# A nanobody against TsaE: review of the interface edits

The target is the tRNA threonylcarbamoyladenosine biosynthesis protein TsaE from Actinomycetota.

Target sequence: MHLEILSESPGMTIELGKNFSKILTGGDIIIFSGELGGGKTTFISGLAGGLGVRENLSSPSFTILNQYQAGKLKLVHIDFYRLDGIDEFDNIGLDDHIYDSSSVICIEWGEKIQEYIKKDYLNICFNYIIEDGDSINKRIITFNSSNSYWDKKLAKLKKVLARVDIKYI

Starting nanobody, numbered sequentially rather than by an antibody scheme: QVQLQESGGGLVQPGGSLRLSCAASGTISRYSEMGWYRQAPGKERELVASITGEGITTYAESVEGRFTISRDNVKNTLYLQMNSLKPEDTAMYYCRDFSRLSWGQGTQVTVSS

Predicted structure:
Amino acid sequence: MHLEILSESPGMTIELGKNFSKILTGGDIIIFSGELGGGKTTFISGLAGGLGVRENLSSPSFTILNQYQAGKLKLVHIDFYRLDGIDEFDNIGLDDHIYDSSSVICIEWGEKIQEYIKKDYLNICFNYIIEDGDSINKRIITFNSSNSYWDKKLAKLKKVLARVDIKYI
Amino acid sequence: QVQLQESGGGLVQPGGSLRLSCAASGTISRYSEMGWYRQAPGKERELVASITGEGITTYAESVEGRFTISRDNVKNTLYLQMNSLKPEDTAMYYCRDFSRLSWGQGTQVTVSS
């Protein structure tokens, strides 16, 4: 299943992340794709707010992994941008987080580890719009599922987005 | 301005194969998501396959295992290899660059029943 949303501003990207959080449950894994500065962290900030995270999110550029309390859930934010190899996954306890049924896991640059993940995941891709002369605030954000678990969750997302008048195709 | 040109459509027997190509007249960002859509008469346009700049692929359930999307960032070309074609695959096929709002003209694929 595939959803496409035109986000017209960083504020809309935050609001989309917040509404997306409404369909999340413990054990969910999301891999974020797209160019640096494309809106991934902005979306995750909205998602975190929607889950009830009270801290400001910061990029885990030094720690690779940050954890946030989100009520009964734990938000795990991972950034593999600076990681050169996958040998350190066991050292950071990645398996403990992936298989934790109380965790929602958001992975930036997850193409480096996608073969390591044995559970169903969702891919969210952020695309700059360049057609009309570098519209810096606009993004095409795509939600890509290759499994029945996320197909069902994306069907719920469609209903959530319709209630708040966010257009999708 | 970048223009997308689809090619490789045609008439084929059931069980046959076709390879679609999409050439860009300019530079496509290596980070842009690209995709193939199709539209049969009287139906809505649907995503067939997509590929991210990082190489993550997604397929419609109806084509999974039969179609393969790929990209060549050096040639600025997107491909769709279509195997085991069925009459249900008959449609106009469109290339999409997700960094753009416009569509190409499409290429017709017809699978004889």
């Amino acid at each position: 299943m595939h959803l496409e949303i035109l986000s017209e501003s960083p504020g809309m990207t935050i609001e989309l992340g917040k509404n997306f959080s409404k369909i999340l449950t413990g054990g969910d894994i999301i891999i974020f794709s797209g160019e640096l500065g494309g809106g991934k962290t902005t979306f995750i900030s909205g998602l975190a707010g929607g889950l009830g995270v009270r801290e400001n999110l910061s990029s885990p550029s030094f720690t690779i992994l940050n954890q946030y309390q989100a009520g009964k859930l734990k938000l795990v934010h991972i950034d593999f941008y600076r990681l050169d190899g996958i040998d350190e996954f066991d050292n950071i306890g990645l398996d403990d987080h992936i298989y934790d049924s109380s965790s929602v896991i958001c992975i930036e640059w997850g193409e480096k580890i996608q073969e390591y993940i044995k559970k169903d995941y969702l891919n969210i891709c952020f695309n700059y719009i360049i057609e009309d002369g570098d519209s810096i605030n606009k993004r095409i954000i795509t939600f890509n599922s290759s499994n029945s678990y996320w197909d069902k969750k994306l069907a719920k997302l469609k209903k959530v987005l319709a209630r708040v008048d966010i257009k999708y195709i | 301005q970048v223009q997308l040109q689809e090619s490789g459509g045609g008439l084929v027997q059931p069980g046959g194969s076709l390879r679609l190509s999409c050439a860009a007249s300019g530079t496509i960002s290596r980070y842009s998501e690209m995709g193939w859509y199709r539209q049969a008469p009287g139906k809505e346009r649907e995503l067939v396959a997509s590929i991210t700049g990082e190489g993550i692929t997604t397929y419609a359930e109806s084509v999974e295992g039969r179609f393969t999307i790929s990209r060549d960032n050096v040639k600025n070309t997107l491909y769709l290899q279509m195997n085991s074609l069925k009459p249900e695959d008959t449609a106009m096929y469109y290339c999409r660059d997700f960094s753009r709002l416009s569509w190409g003209q499409g290429t017709q694929v017809t699978v004889s029943s």

Every structure and binding outcome here is a computed prediction, with no laboratory measurement behind it.

## The CDR2 side

Round 1 makes the CDR2 edit I56N, which ranks worse than the starting design, so the start remains the incumbent. Binder Ile56 rests against target Glu111 and Asn123, whereas Asn56 hydrogen-bonds to target Gln114 instead. Binder Thr52 also leaves target Cys125, and binder Glu54 loses hold of target Ser33 and Gly34. The new polar contact seems a poor trade for a nonpolar side chain that helps seat the loop.

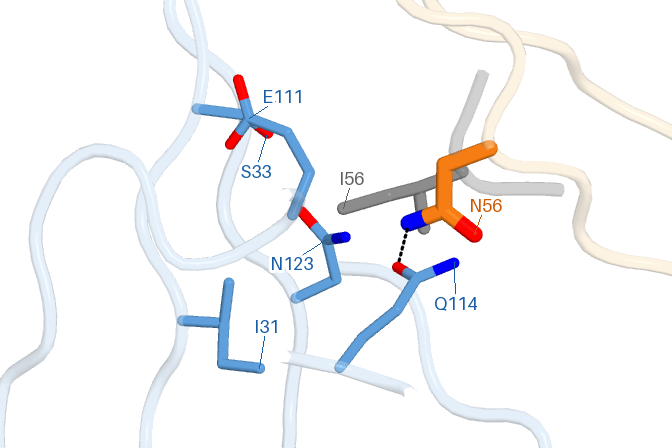
I56N near target Glu111, Gln114 and Asn123, with the old side chain gray, the new one orange and target residues blue. Dashes in these pictures mark polar contacts in a single prediction; the text counts only contacts that most of the models share.

Round 2 combines E54R and Y59R in CDR2 with L101M in CDR3, for a large predicted loss. The variant has no reliable placement on the target. In the incumbent, binder Glu54 lies near the like-charged target Glu111, so arginine looks reasonable on charge alone. Binder Tyr59 only grazes target Ser146, and binder Leu101 bonds through its backbone to target Glu131. The loss cannot be assigned to any one edit.

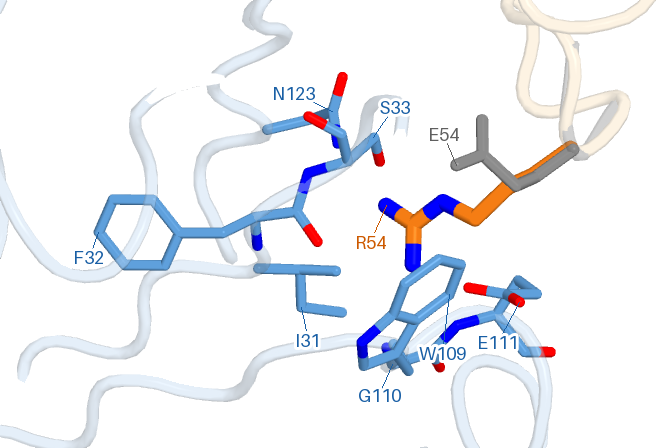
E54R laid onto the incumbent's pose, near target Ser33, Trp109 and Glu111.

## CDR3 and the target's strands

With Y59N, F98K and L101R, round 3 ranks far worse. Again, no dependable complex emerges. Binder Phe98 normally lies across target His2, Glu4, Asn127, Ile140 and Thr142. Lysine could pair with that glutamate but offers no flat ring to cover the strands. This may contribute, although the other edits could equally be responsible.

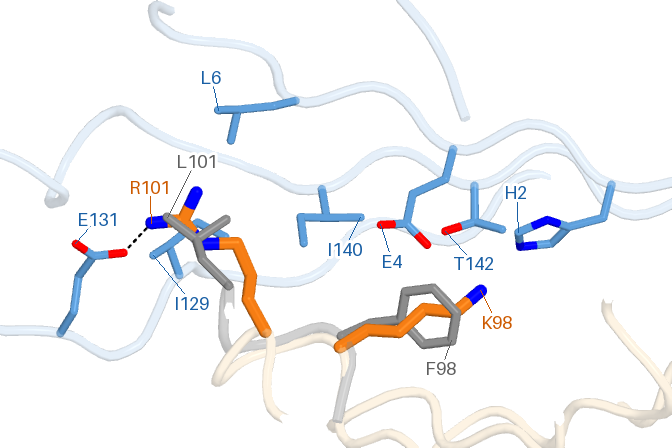
F98K and L101R with target His2, Glu4, Ile129, Glu131, Ile140 and Thr142.

F98Y, in round 4, leaves predicted binding about the same and is not kept. Binder Tyr98 stays against target His2, Asn127 and Thr142 and adds a hydrogen bond to His2. It gives up target Glu4 and Ile140, the latter now met by binder Leu101. The site appears to accept another aromatic ring, with no net benefit from the hydroxyl.

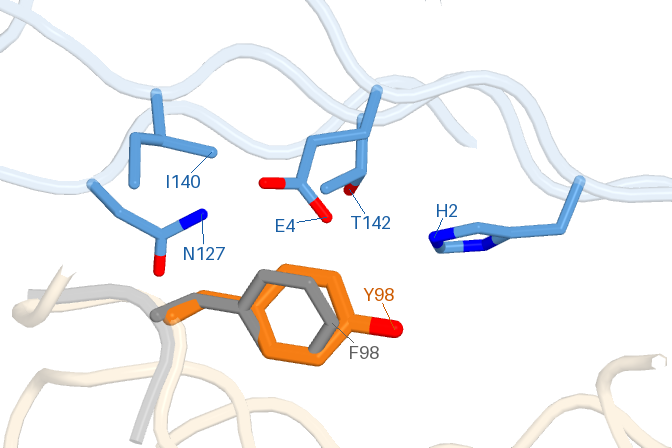
F98Y among target His2, Glu4, Asn127, Ile140 and Thr142.

Round 5 tests L101Q alone, and the variant is predicted to bind far more weakly. Its position on the target becomes uncertain. Binder Leu101's backbone hydrogen bond to target Glu131 does not explain this, since glutamine could make it too. Leucine may support the shape of CDR3 or shield nearby nonpolar surface. Rounds 2 and 3 also replace this leucine, so their other edits are not necessarily harmful.

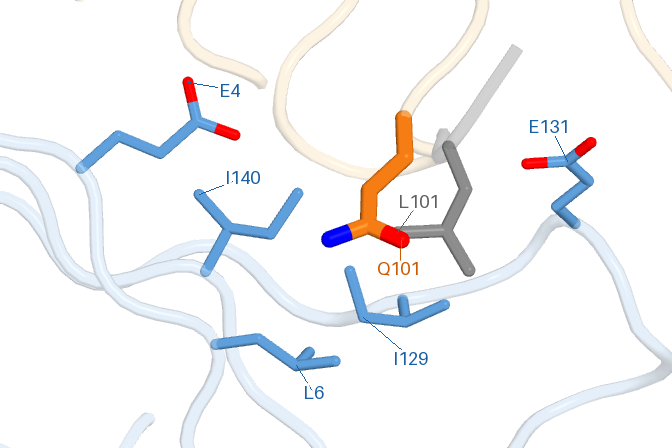
L101Q laid onto the incumbent's pose, near target Leu6, Ile129, Glu131 and Ile140.

## Around target Ser33 and Cys125

Round 6 shortens a CDR2 side chain with E54D and ranks level with the incumbent, which stays. Binder Glu54 touches target Ser33 and Glu111 and hydrogen-bonds to the backbone of target Gly34. Asp54 bonds to Ser33 instead and remains against Glu111. One hydrogen bond replaces another while the like charges stay close, which fits the neutral result.

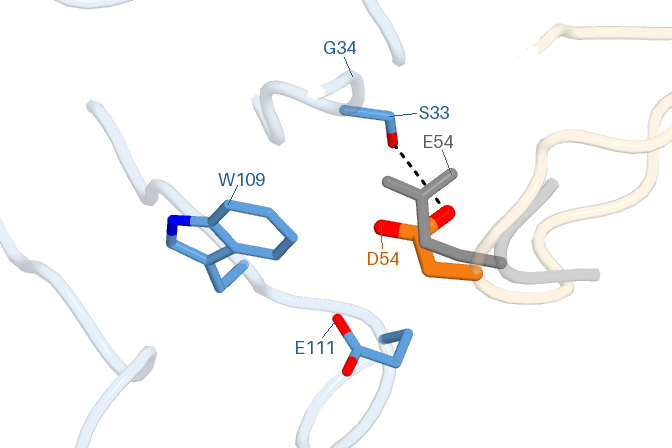
E54D beside target Ser33, Gly34, Trp109 and Glu111.

The CDR1 edit E33Q brings a predicted gain in round 7 and becomes the incumbent. Binder Glu33 sits against target Cys125 and Thr142, hydrogen-bonds to target Asn127 and Thr142, and also bonds to Asn127 through its backbone. Gln33 preserves all this and adds a hydrogen bond to target Asn144, although binder Arg100 slips off target Ile130. A neutral amide can both donate and accept hydrogen bonds, and probably costs less to bury among these uncharged residues than a carboxylate.

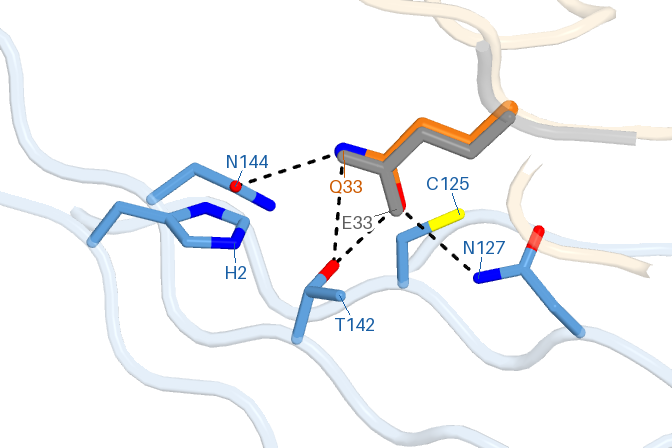
E33Q with target Cys125, Asn127, Thr142 and Asn144.

In round 8, T52F in CDR2 is predicted to bind more tightly and is carried forward. Binder Thr52 meets target Ser33 and Cys125, and the phenylalanine ring extends that reach to target Gly34 and Glu111. Binder Glu54 loses its contacts with those same residues. Elsewhere, binder Ser29 bonds to target Glu35, the backbone of binder Thr57 bonds to target Ser146, and binder Leu101 settles against target Ile129. The gain may come from the ring's coverage or from this wider adjustment.

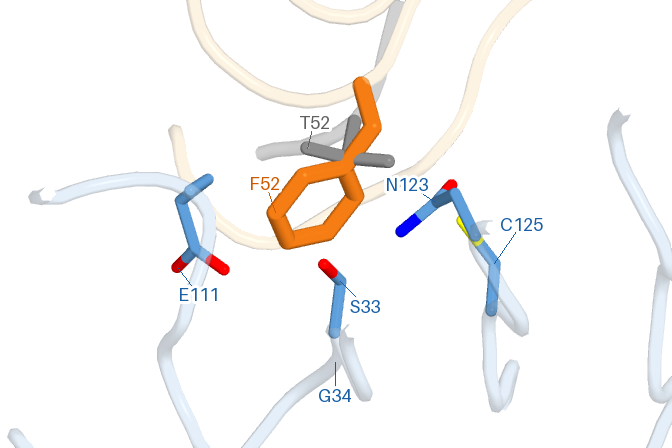
T52F against target Ser33, Gly34, Glu111 and Cys125.

## Aromatic positions across the loops

Round 9 applies Y31F, F52A and F98W together, ranks better, and supplies the new incumbent. In CDR1, binder Phe31 keeps the tyrosine's contacts with target Glu35 and Trp109. Binder Ala52 only brushes the surface that Phe52 covers. Binder Trp98 retains target His2, Asn127 and Thr142 and adds a hydrogen bond to target Glu4, which its indole NH can donate and phenylalanine cannot.

Binder Tyr37 meanwhile loses its bond to Glu4, and binder Ser29 its bond to Glu35. The backbone bond to target Ser146 passes from binder Thr57 to Tyr59, and binder Thr58 moves against target Ser145 and Ser146. No single edit can take the credit, but a ring at position 52 is evidently dispensable in this combination.

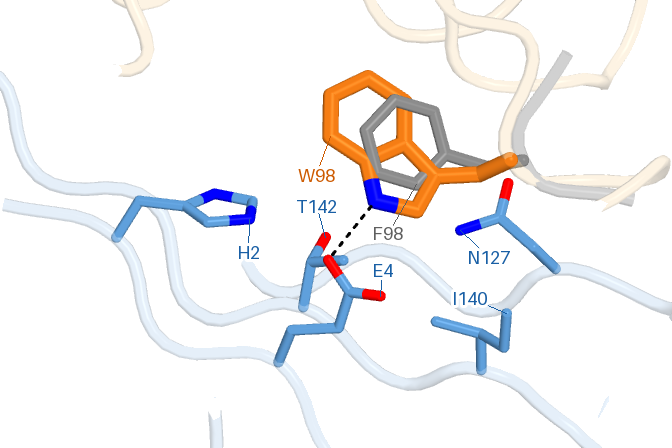
F98W among target His2, Glu4, Asn127, Ile140 and Thr142.

## CDR2 beside target Ser146

Y59L makes no appreciable difference to the ranking in round 10, and the incumbent keeps its tyrosine. Binder Tyr59 and Leu59 both hydrogen-bond to target Ser146 through the backbone, which plausibly explains why the side chain matters little here.

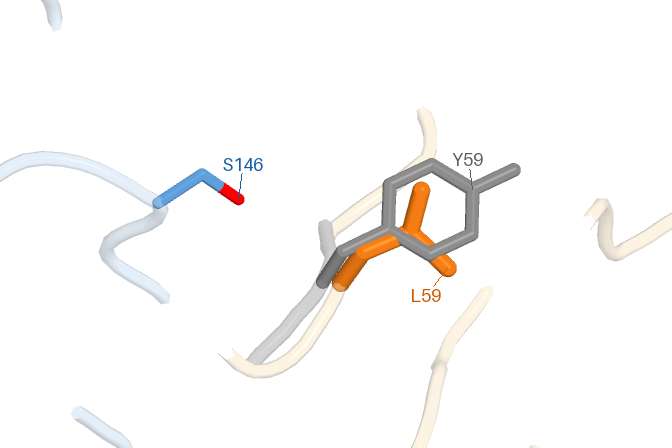
Y59L next to target Ser146.

Round 11 introduces T57Y, a predicted loss. Binder Thr57 is only marginally in contact with target Gln114 and Ser146, and Tyr57 merely skims Ser146. The neighboring binder Thr58 comes away from target Ser145 and Ser146. Binder Ser29 regains target Glu35, binder Ala52 meets target Cys125, and binder Glu61 moves away from the like-charged target Asp151, but these changes do not compensate. The ring seems to disturb the strand without finding a partner of its own.

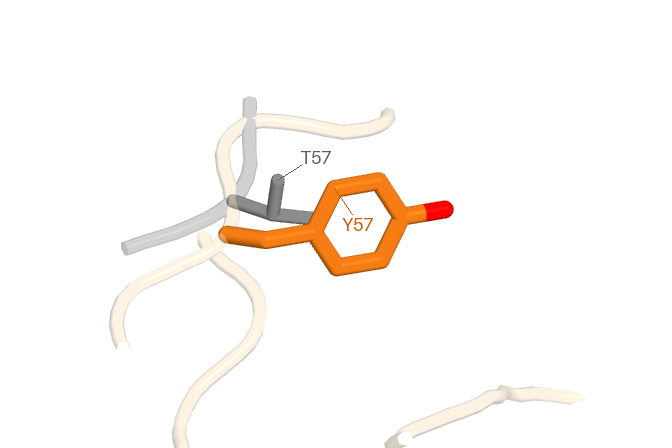
T57Y, with no target residue close enough to be drawn.

## Position 98 and the surrounding loops

With W98M, round 12 ranks worse. Of the tryptophan's partners, binder Met98 keeps only target Asn127, losing His2, Thr142 and the hydrogen bond to Glu4. Binder Tyr37 picks up a bond to target His2. Alongside the tolerated tyrosine of round 4, this suggests that the site favors a broad aromatic face over a flexible nonpolar chain.

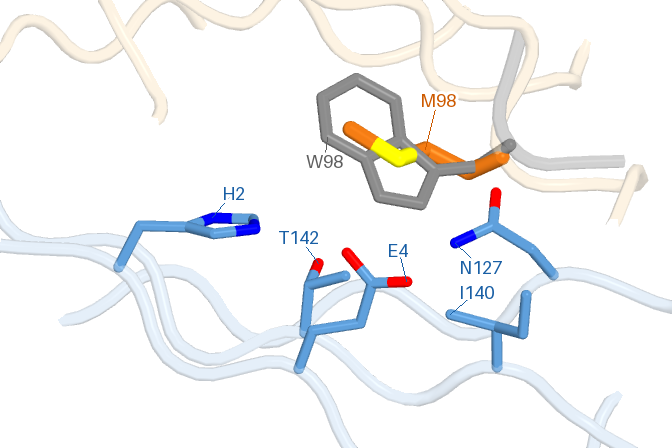
W98M with target His2, Glu4, Asn127, Ile140 and Thr142.

Round 13 joins S32N in CDR1 with G55L and T58N in CDR2, and is predicted to bind more weakly. Binder position 32 stays peripheral with either side chain. Binder Leu55 reaches target Glu111, where glycine makes little contact. Binder Asn58 keeps target Asn144 but exchanges the threonine's close fit against Ser145 and Ser146 for a hydrogen bond to Ser146. Binder Ile56 also loses target Ile31, while binder Ser29 bonds to target Glu35. Poorer packing or the loss of a flexible glycine could be responsible, but the edits are not separated.

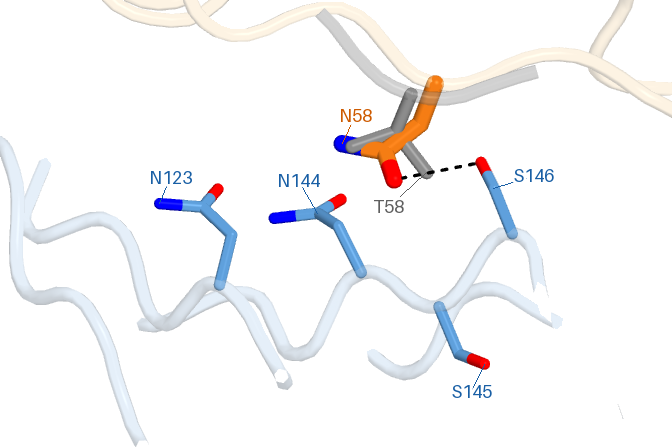
T58N beside target Asn123, Asn144, Ser145 and Ser146.

F31W, W98Q and L101W produce a large predicted loss in round 14. The complex is too uncertain for new contacts to be read. The edits enlarge the binder ring lying against target Glu35 and Trp109, remove the aromatic face at position 98, and replace the leucine beside target Ile129. Earlier single edits cast suspicion on the latter positions without settling the cause.

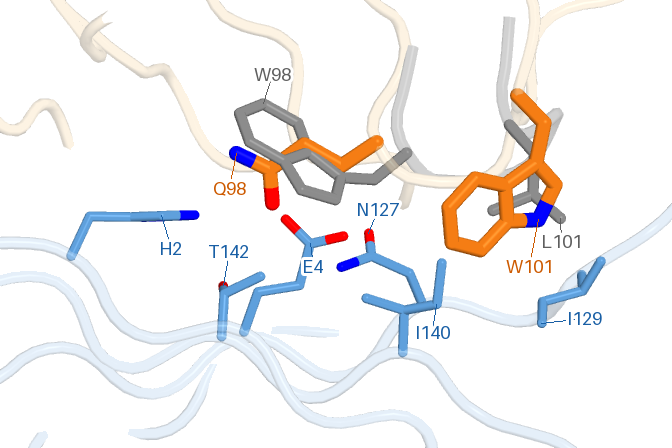
W98Q and L101W laid onto the incumbent's pose, near target His2, Glu4, Asn127, Ile129 and Thr142.

## Position 33 and the polar contacts

Round 15, with Q33L, Y59F and R96V, ranks far below the incumbent. No trustworthy binding arrangement is found. Leucine cannot make the side-chain hydrogen bonds of binder Gln33, and valine cannot replace the salt bridge from binder Arg96 in CDR3 to target Glu4. Given round 10, these are likelier causes than Y59F, though neither is isolated.

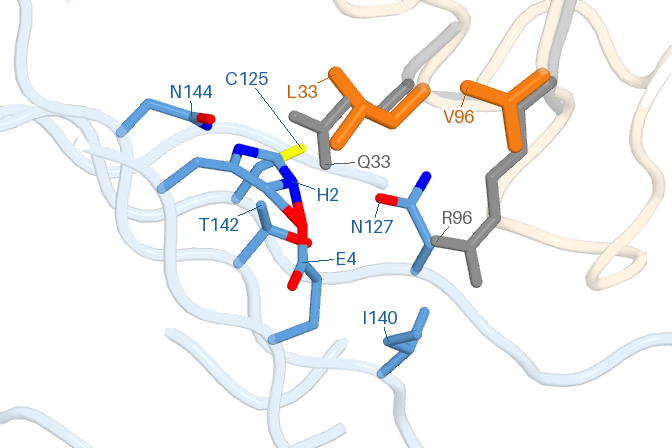
Q33L and R96V with target Glu4, Cys125, Asn127, Thr142 and Asn144.

In round 16, Q33F, I56K and W98P are predicted to bind far more weakly. Binder Phe33 lies against target Asn123, Cys125 and Asn144 without the glutamine's hydrogen bonds. Binder Lys56 bonds to target Tyr121 and Ser146, leaving the isoleucine's seat on Ile31, Glu111, Gln114 and Asn123. Binder Pro98 hardly reaches the strands, and binder Thr58 and Tyr59 lose contacts along target residues 144 to 146. New bonds from binder Ser32 to target Asn127 and binder Glu54 to target Gln114 apparently cannot offset so much disruption.

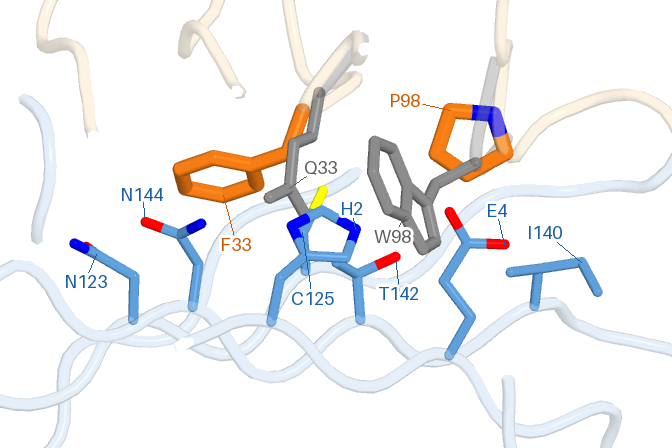
Q33F and W98P near target Glu4, Asn123, Cys125, Thr142 and Asn144, with the old binder laid onto the new pose.

## The resulting interface

The best design is the round 9 incumbent, which differs from the start by Y31F, E33Q, T52A and F98W. It ranks far better than the starting nanobody, and its modelled interface is confident.

Final sequence: QVQLQESGGGLVQPGGSLRLSCAASGTISRFSQMGWYRQAPGKERELVASIAGEGITTYAESVEGRFTISRDNVKNTLYLQMNSLKPEDTAMYYCRDWSRLSWGQGTQVTVSS

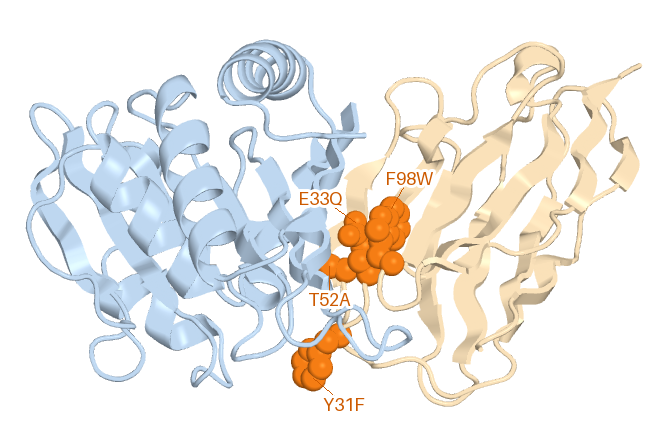
The final complex, with the target pale blue, the binder pale orange and the side chains that differ from the start as orange spheres.

## What TsaE wants from a binder

The predictions favor a neutral amide at binder position 33, bonding to target Asn127, Thr142 and Asn144. They favor an aromatic ring at 98 over target His2, Asn127 and Thr142, with tryptophan also bonding to Glu4. Binder Arg96 pairs with that same glutamate. Further along CDR3, binder Ser99 bonds backbone to backbone with target Ile130, binder Arg100 forms a salt bridge with target Glu131, and binder Leu101 rests on target Ile129.

In CDR2, the predictions favor nonpolar Ile56 against target Ile31, Glu111, Gln114 and Asn123, with Thr58 along target residues 144 to 146. In CDR1, binder Phe31 covers target Glu35 and Trp109. There is some latitude at binder position 54 (glutamate or aspartate), at 59 (tyrosine or leucine) and, depending on the other edits, at 52.

Single edits argue against asparagine at binder position 56, tyrosine at 57, methionine at 98 and especially glutamine at 101. Nonpolar replacements at 33 and 96 are also suspect, though tested only in combinations. On this target, the predictions favor new hydrogen bonds that leave the existing packing largely intact over those gained at its expense.